The target is a toxin from Bifidobacteriaceae.

Target sequence: MAIRFDPKSAYKHFDEDHLNEEEILKAMAKPIWFALVDPNDVSNPPSSKGTVVALVICLRHPGAWQDDLIEVLARPQGKDFLVFHVEHLTDKWFKYWKRWGK

Starting binder sequence: QLSFPELMLRAVELYEALRAANPGLEIPPGFFAEGESPLRAMLRAFSRAARGVRVSPEFLRLFRETRRRAQ

Here is the predicted structure of the unmutated complex.
């Protein structure tokens, strides 16, 4: 499995935002935007040793409207990625996307 | 073609190879452009990031291999 979910942090918003792992994994397979971000730009960064954080913005499910976007933050873990944050797209990362996306 | 997890891993490898050759240099984050292939967008971003900085043999190998996969 190339993408795993951190049991300590990844599920924080699942109930509030009605998220599930299978839906997120399917959404991530067709991202709207992907970036490598500085861990210092993340509010609750994982234990970092000079690594980057992967930011994925995707539609919650196929055919969703643009207002149904999610943000996913993951860190490299060997050949895998550990998702430590998933939430409905916040203003912070929407602005980041628009600033750096072209 | 690469699956998205493979593309994410390749992006990290390219970034780390470029950073390793340029200690202390801030390198901008990668990105995908809307409507463009994620792989081609990543290659364009790293091509721009590599201009004017040191480029290691490891970075060149990874970049060329990735570009070949994009064709």

The structures and binding effects described here are plausible, but all are computed predictions rather than measurements.

The first variant carries P5T and M8H in the binder's first helix, where Pro5 touches the target's Ile3 and Met8 lies against its Phe34 and Phe81. With these mutations, predicted binding comes out far weaker than for the starting design. No reliable pose emerges, so the new contacts are unknown, but a polar histidine may suit that aromatic surface poorly.

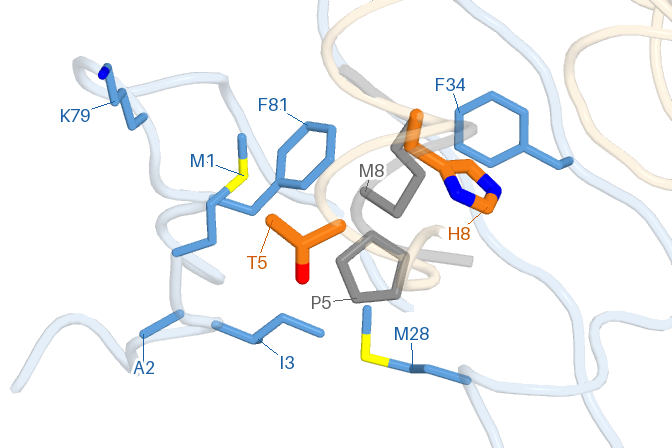
M8H and P5T near the target's Ile3, Phe34 and Phe81, with old side chains gray, new ones orange and target residues blue. In every panel, a dashed line is a polar contact in that particular model; the text goes by what most predictions agree on, which may be fewer bonds.

In the same helix, A11V replaces an alanine resting on the target's Phe34 and Leu36, and R19S an arginine hydrogen-bonded to the target's Gly50 backbone. When they are introduced, the modelled complex is weaker. Val11 keeps the same neighbors, while Ser19 makes no lasting contact. The lost hydrogen bond or crowding by valine could be responsible.

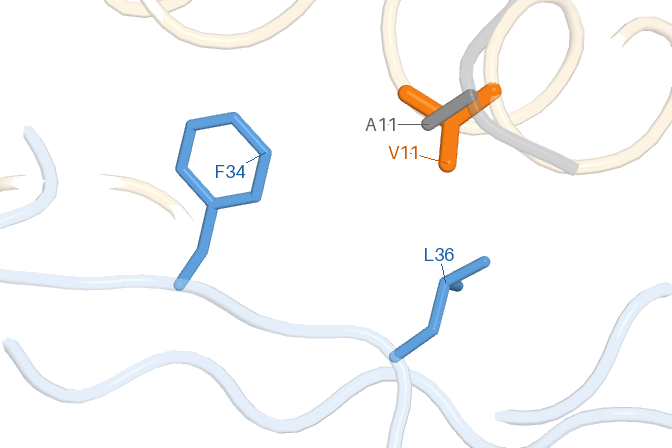
A11V beside the target's Phe34 and Leu36.

Next come I27L, at a loop residue with no stable target contact, and P29I, at a strand residue leaning on the target's Leu36. Relative to the starting design, the pair is predicted to favor complex formation greatly, and this becomes the best design so far. Leu27 reaches the target's Leu36, Val37 and Asp38, and Ile29 forms a backbone hydrogen bond with that same Leu36. Proline lacks an amide hydrogen, so replacing it plausibly lets the strands pair, although either mutation could contribute.

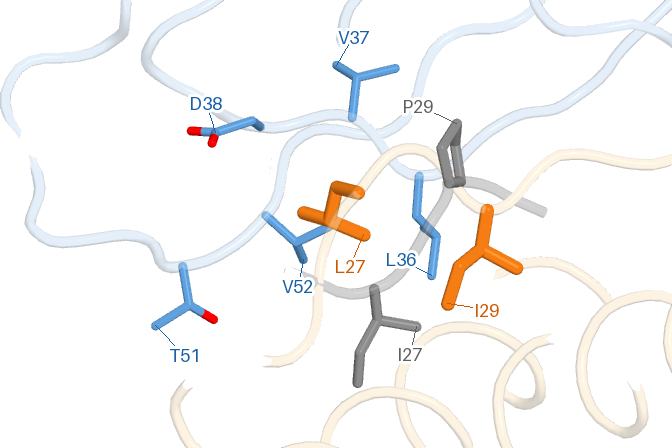
I27L and P29I by the target's Leu36, Val37 and Asp38, with the old binder superposed on the new pose.

Building on that design, P28V alters a loop proline nestled against the target's Val37, Tyr96 and Trp100, and I29Y alters the newly bonded strand residue. The computed verdict is greatly reduced binding. Both replacements only graze the target, and the backbone bond disappears. Proline's rigid ring probably fits the aromatic patch and holds the neighboring strand in place.

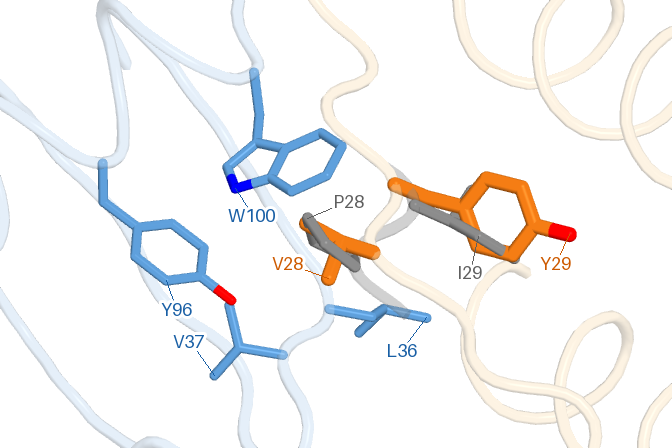
I29Y and P28V near the target's Leu36, Val37, Tyr96 and Trp100.

V12I enlarges a helix residue touching the target's Pro76 and Phe81, while I29L revisits the residue bonded to the target's Leu36. With these, predicted binding comes out weaker than for the best design so far. Both keep their contacts, but the binder's Ala11 leaves the target's Phe34, and its Glu16 and Arg19 leave the target's Thr51. The extra bulk may displace the helix.

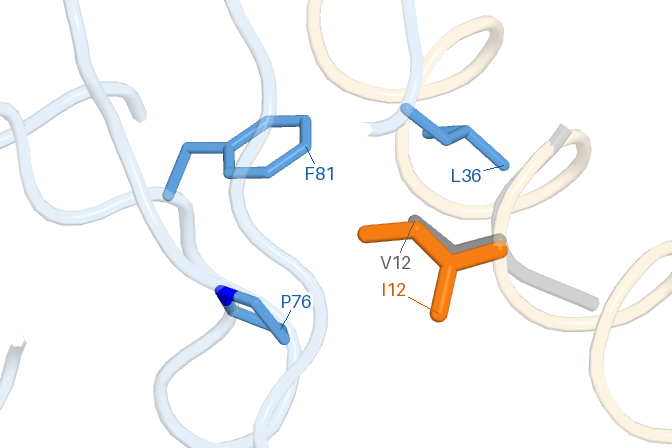
V12I by the target's Leu36, Pro76 and Phe81.

L27V shortens the leucine spanning the target's Leu36, Val37 and Asp38, and R48E reverses a charge in the second helix that has no lasting target contact. When they are introduced, the modelled complex is much weaker. Val27 falls short of the target's Leu36, and Glu48 makes no stable contact. Lost reach may matter, as may the charge reversal.

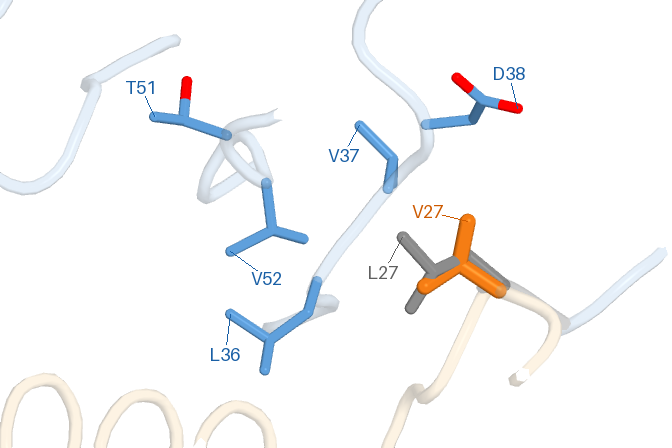
L27V near the target's Leu36, Val37 and Asp38.

F4L and Y15W both fall in the first helix. Phe4 meets the target's Met28, Ala29, Pro31, Phe34 and Val56, and Tyr15 its Leu36 and Val52. Relative to the best design so far, the pair seems to leave predicted complex formation unaffected, and is not kept. Leu4 touches only the target's Ile3 and Met28, while Trp15 retains tyrosine's partners. Either both sites are tolerant or the effects cancel.

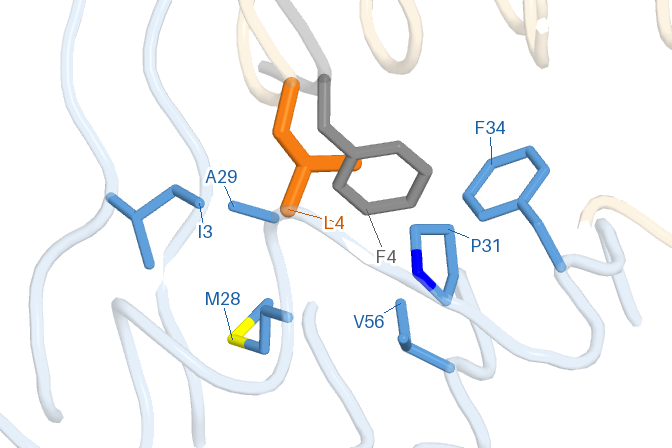
F4L among the target's Ile3, Met28, Pro31, Phe34 and Val56.

L9R changes a helix leucine adjoining the target's Met1 and Lys79, and L27I reverts the loop leucine lying along its Leu36, Val37 and Asp38. The computed verdict is sharply reduced binding. Arg9 loses the target's Lys79, perhaps through charge repulsion. Ile27, like valine, misses the target's Leu36, suggesting that branching next to the backbone fits poorly here.

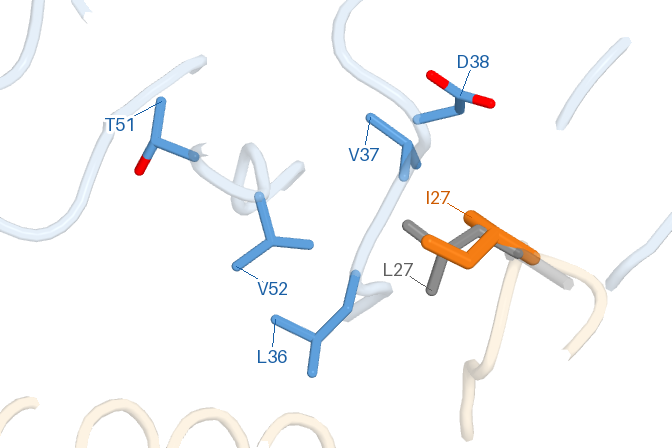
L27I beside the target's Leu36, Val37 and Asp38.

Y15L trims the helix residue over the target's Leu36 and Val52, and F32D replaces a strand residue against its Pro31 and Trp33. With these, predicted binding comes out stronger, and both are carried forward in the best design so far. Leu15 keeps its partners. Asp32 still touches the target's Trp33 and hydrogen-bonds to its Trp97 and the backbone of its Lys102, while the binder's Ala33 gains a backbone bond to the target's Ile32. These polar links probably help, though neither mutation is tested alone. The binder's Leu27 loses the target's Leu36, so that contact appears dispensable.

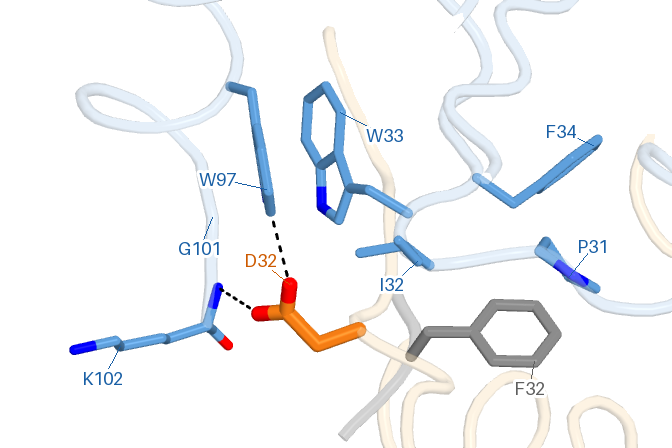
F32D near the target's Trp33, Trp97 and Lys102.

R19A removes a side chain now hydrogen-bonded to the target's Thr51 backbone. It comes with F31Y, at a strand residue that both touches the target's Phe34 and pairs with its backbone. When they are introduced, the modelled complex is weaker. Tyr31 preserves those interactions but Ala19 has no stable partner, again suggesting that the arginine is useful.

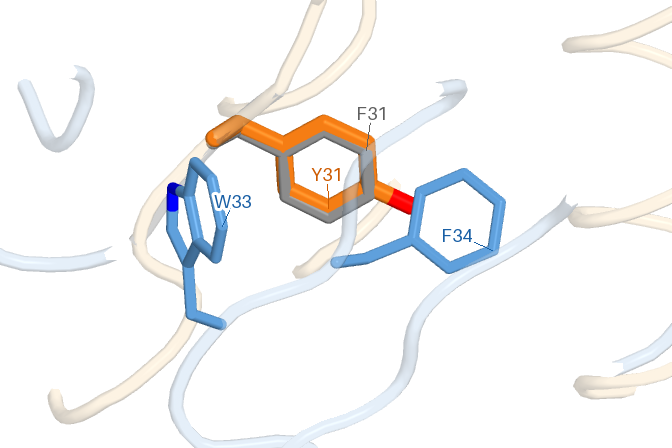
F31Y by the target's Trp33 and Phe34.

M8Y replaces the methionine lying among the target's Ile3, Met28, Phe34 and Phe81, and R19F the arginine bonded to its Thr51. Relative to the best design so far, they are predicted to disfavor complex formation strongly. Tyr8 trades the target's Ile3 and Met28 for its Ala54 and Val56, and Phe19 finds no lasting partner. A rigid ring may fit the pocket badly, compounding the lost hydrogen bond.

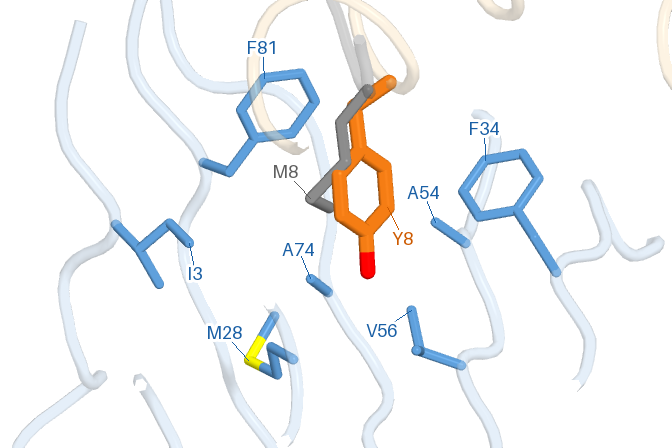
M8Y among the target's Phe34, Ala54, Val56 and Phe81.

A11M enlarges the alanine against the target's Phe34, and L27W the leucine against its Val37 and Asp38. The computed verdict is much reduced binding. Both touch more of the target, including its Leu36, yet the binder's Val12 loses the target's Pro76 and its Leu15 loses the target's Val52. The added bulk may pry the helix away.

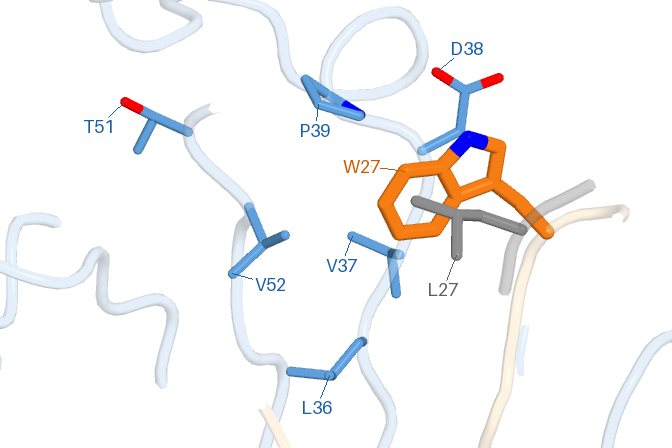
L27W near the target's Leu36, Val37, Asp38, Pro39 and Val52.

M8R returns to the methionine pocket, alongside E34D at a loop residue that only brushes the target's Pro31 and Ile32. With these, predicted binding comes out about equal to the best design so far, which is retained. Arg8 keeps the target's Ile3, Phe34 and Phe81, its flexible stem perhaps imitating methionine. Asp34 gains a backbone bond to the target's Ile32, which may offset contacts lost by the binder's Phe4.

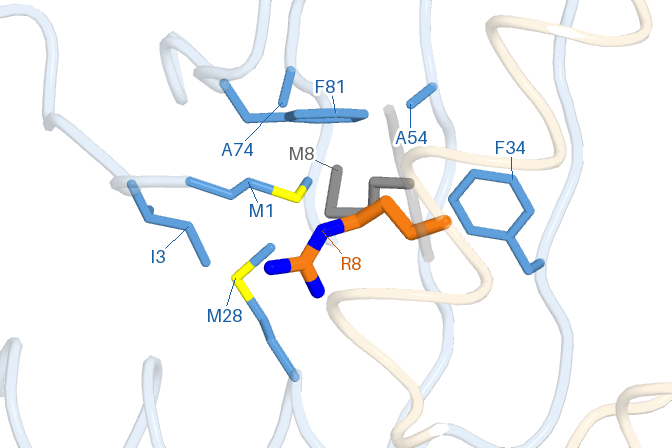
M8R among the target's Ile3, Phe34 and Phe81.

M8I alters the same pocket residue, and F31M the strand residue paired with the target's Phe34. When they are introduced, the modelled complex is weaker. Met31 keeps the backbone bond, but Ile8 misses the target's Ile3 and Met28, consistent with that pocket preferring a long, unbranched chain.

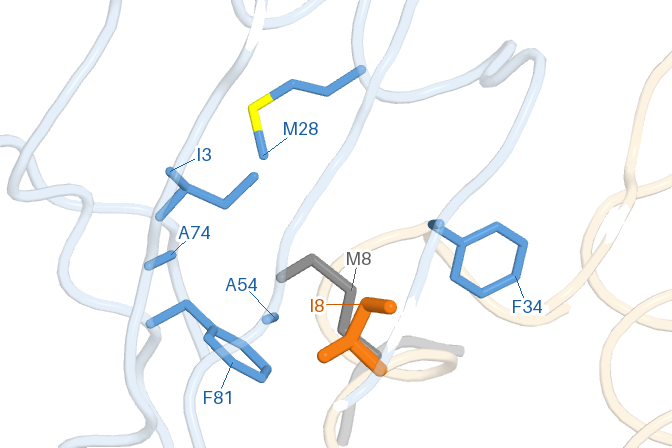
M8I near the target's Ile3, Met28, Phe34 and Phe81.

V12L lengthens the valine touching the target's Leu36, Pro76 and Phe81, while F31W enlarges the ring on its Phe34. Relative to the best design so far, they are predicted to disfavor complex formation. Trp31 keeps its contacts, but Leu12 loses the target's Leu36. As with V12I, the binder's Ala11 leaves the target's Phe34, hinting at a displaced helix.

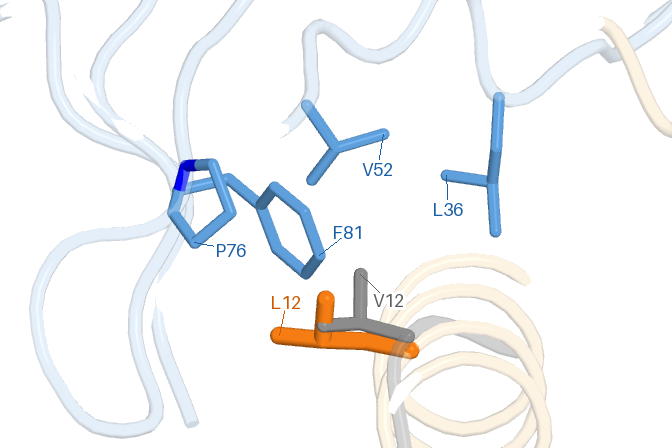
V12L by the target's Leu36, Pro76 and Phe81.

E6D shortens a helix residue touching the target's Met1, and A11R replaces the alanine on its Phe34. The computed verdict is greatly reduced binding. Asp6 keeps its partner and Arg11 adds the target's Pro31, but the binder's Phe4 loses the target's Pro31, Phe34 and Val56. A large, charged residue probably disrupts this tight hydrophobic junction.

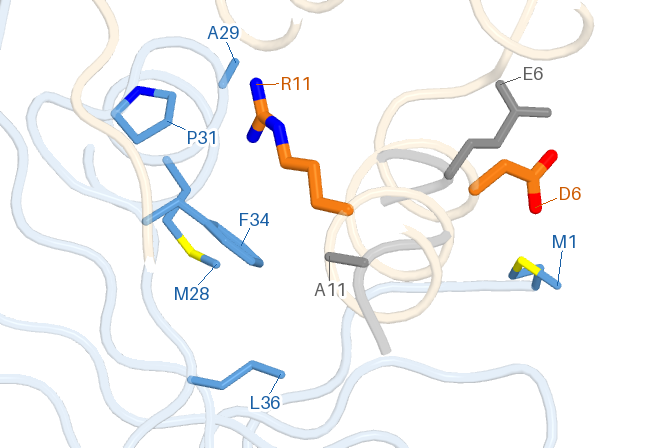
A11R and E6D near the target's Met1, Pro31 and Phe34.

The best design overall carries Y15L, I27L, P29I and F32D. It has a confidently modelled interface and is predicted to bind far better than the starting design.

Final binder sequence: QLSFPELMLRAVELLEALRAANPGLELPIGFDAEGESPLRAMLRAFSRAARGVRVSPEFLRLFRETRRRAQ

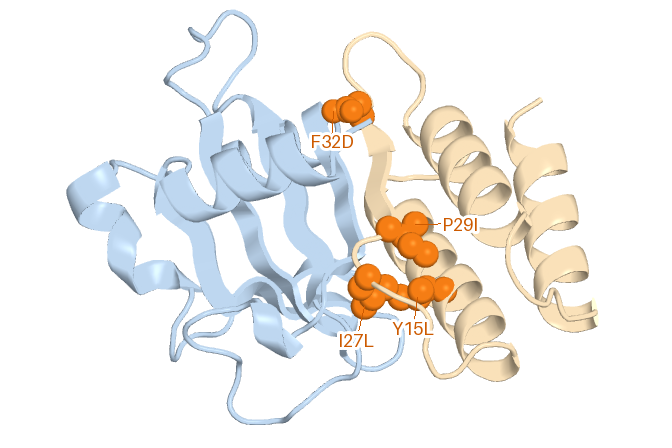
The whole final complex, with the target pale blue, the binder pale orange and side chains that differ from the start as orange spheres.

For this target, the predictions favor a helix on the hydrophobic surface around its Phe34, Leu36 and Phe81, beside a strand paired with the backbone from its Ile32 to Leu36. Because mutations come in pairs, individual preferences are inferences. The binder's helix appears to want a hydrophobic residue at 4, a long flexible chain at 8, leucine at 9, small alanine and valine at 11 and 12, a hydrophobic residue such as leucine at 15, and a hydrogen-bonding arginine at 19. Its loop and strand do best with Leu27, Pro28 against the target's aromatic rings, Ile29 and Phe31 for strand pairing, and Asp32 to accept hydrogen bonds.

The predictions disfavor rings at binder position 8, extra bulk at 11 and 12, positive charge at 9, tryptophan or branching next to the backbone at 27, and proline or tyrosine at 29. Touching more of the target seems to bring no benefit when it unseats the helix.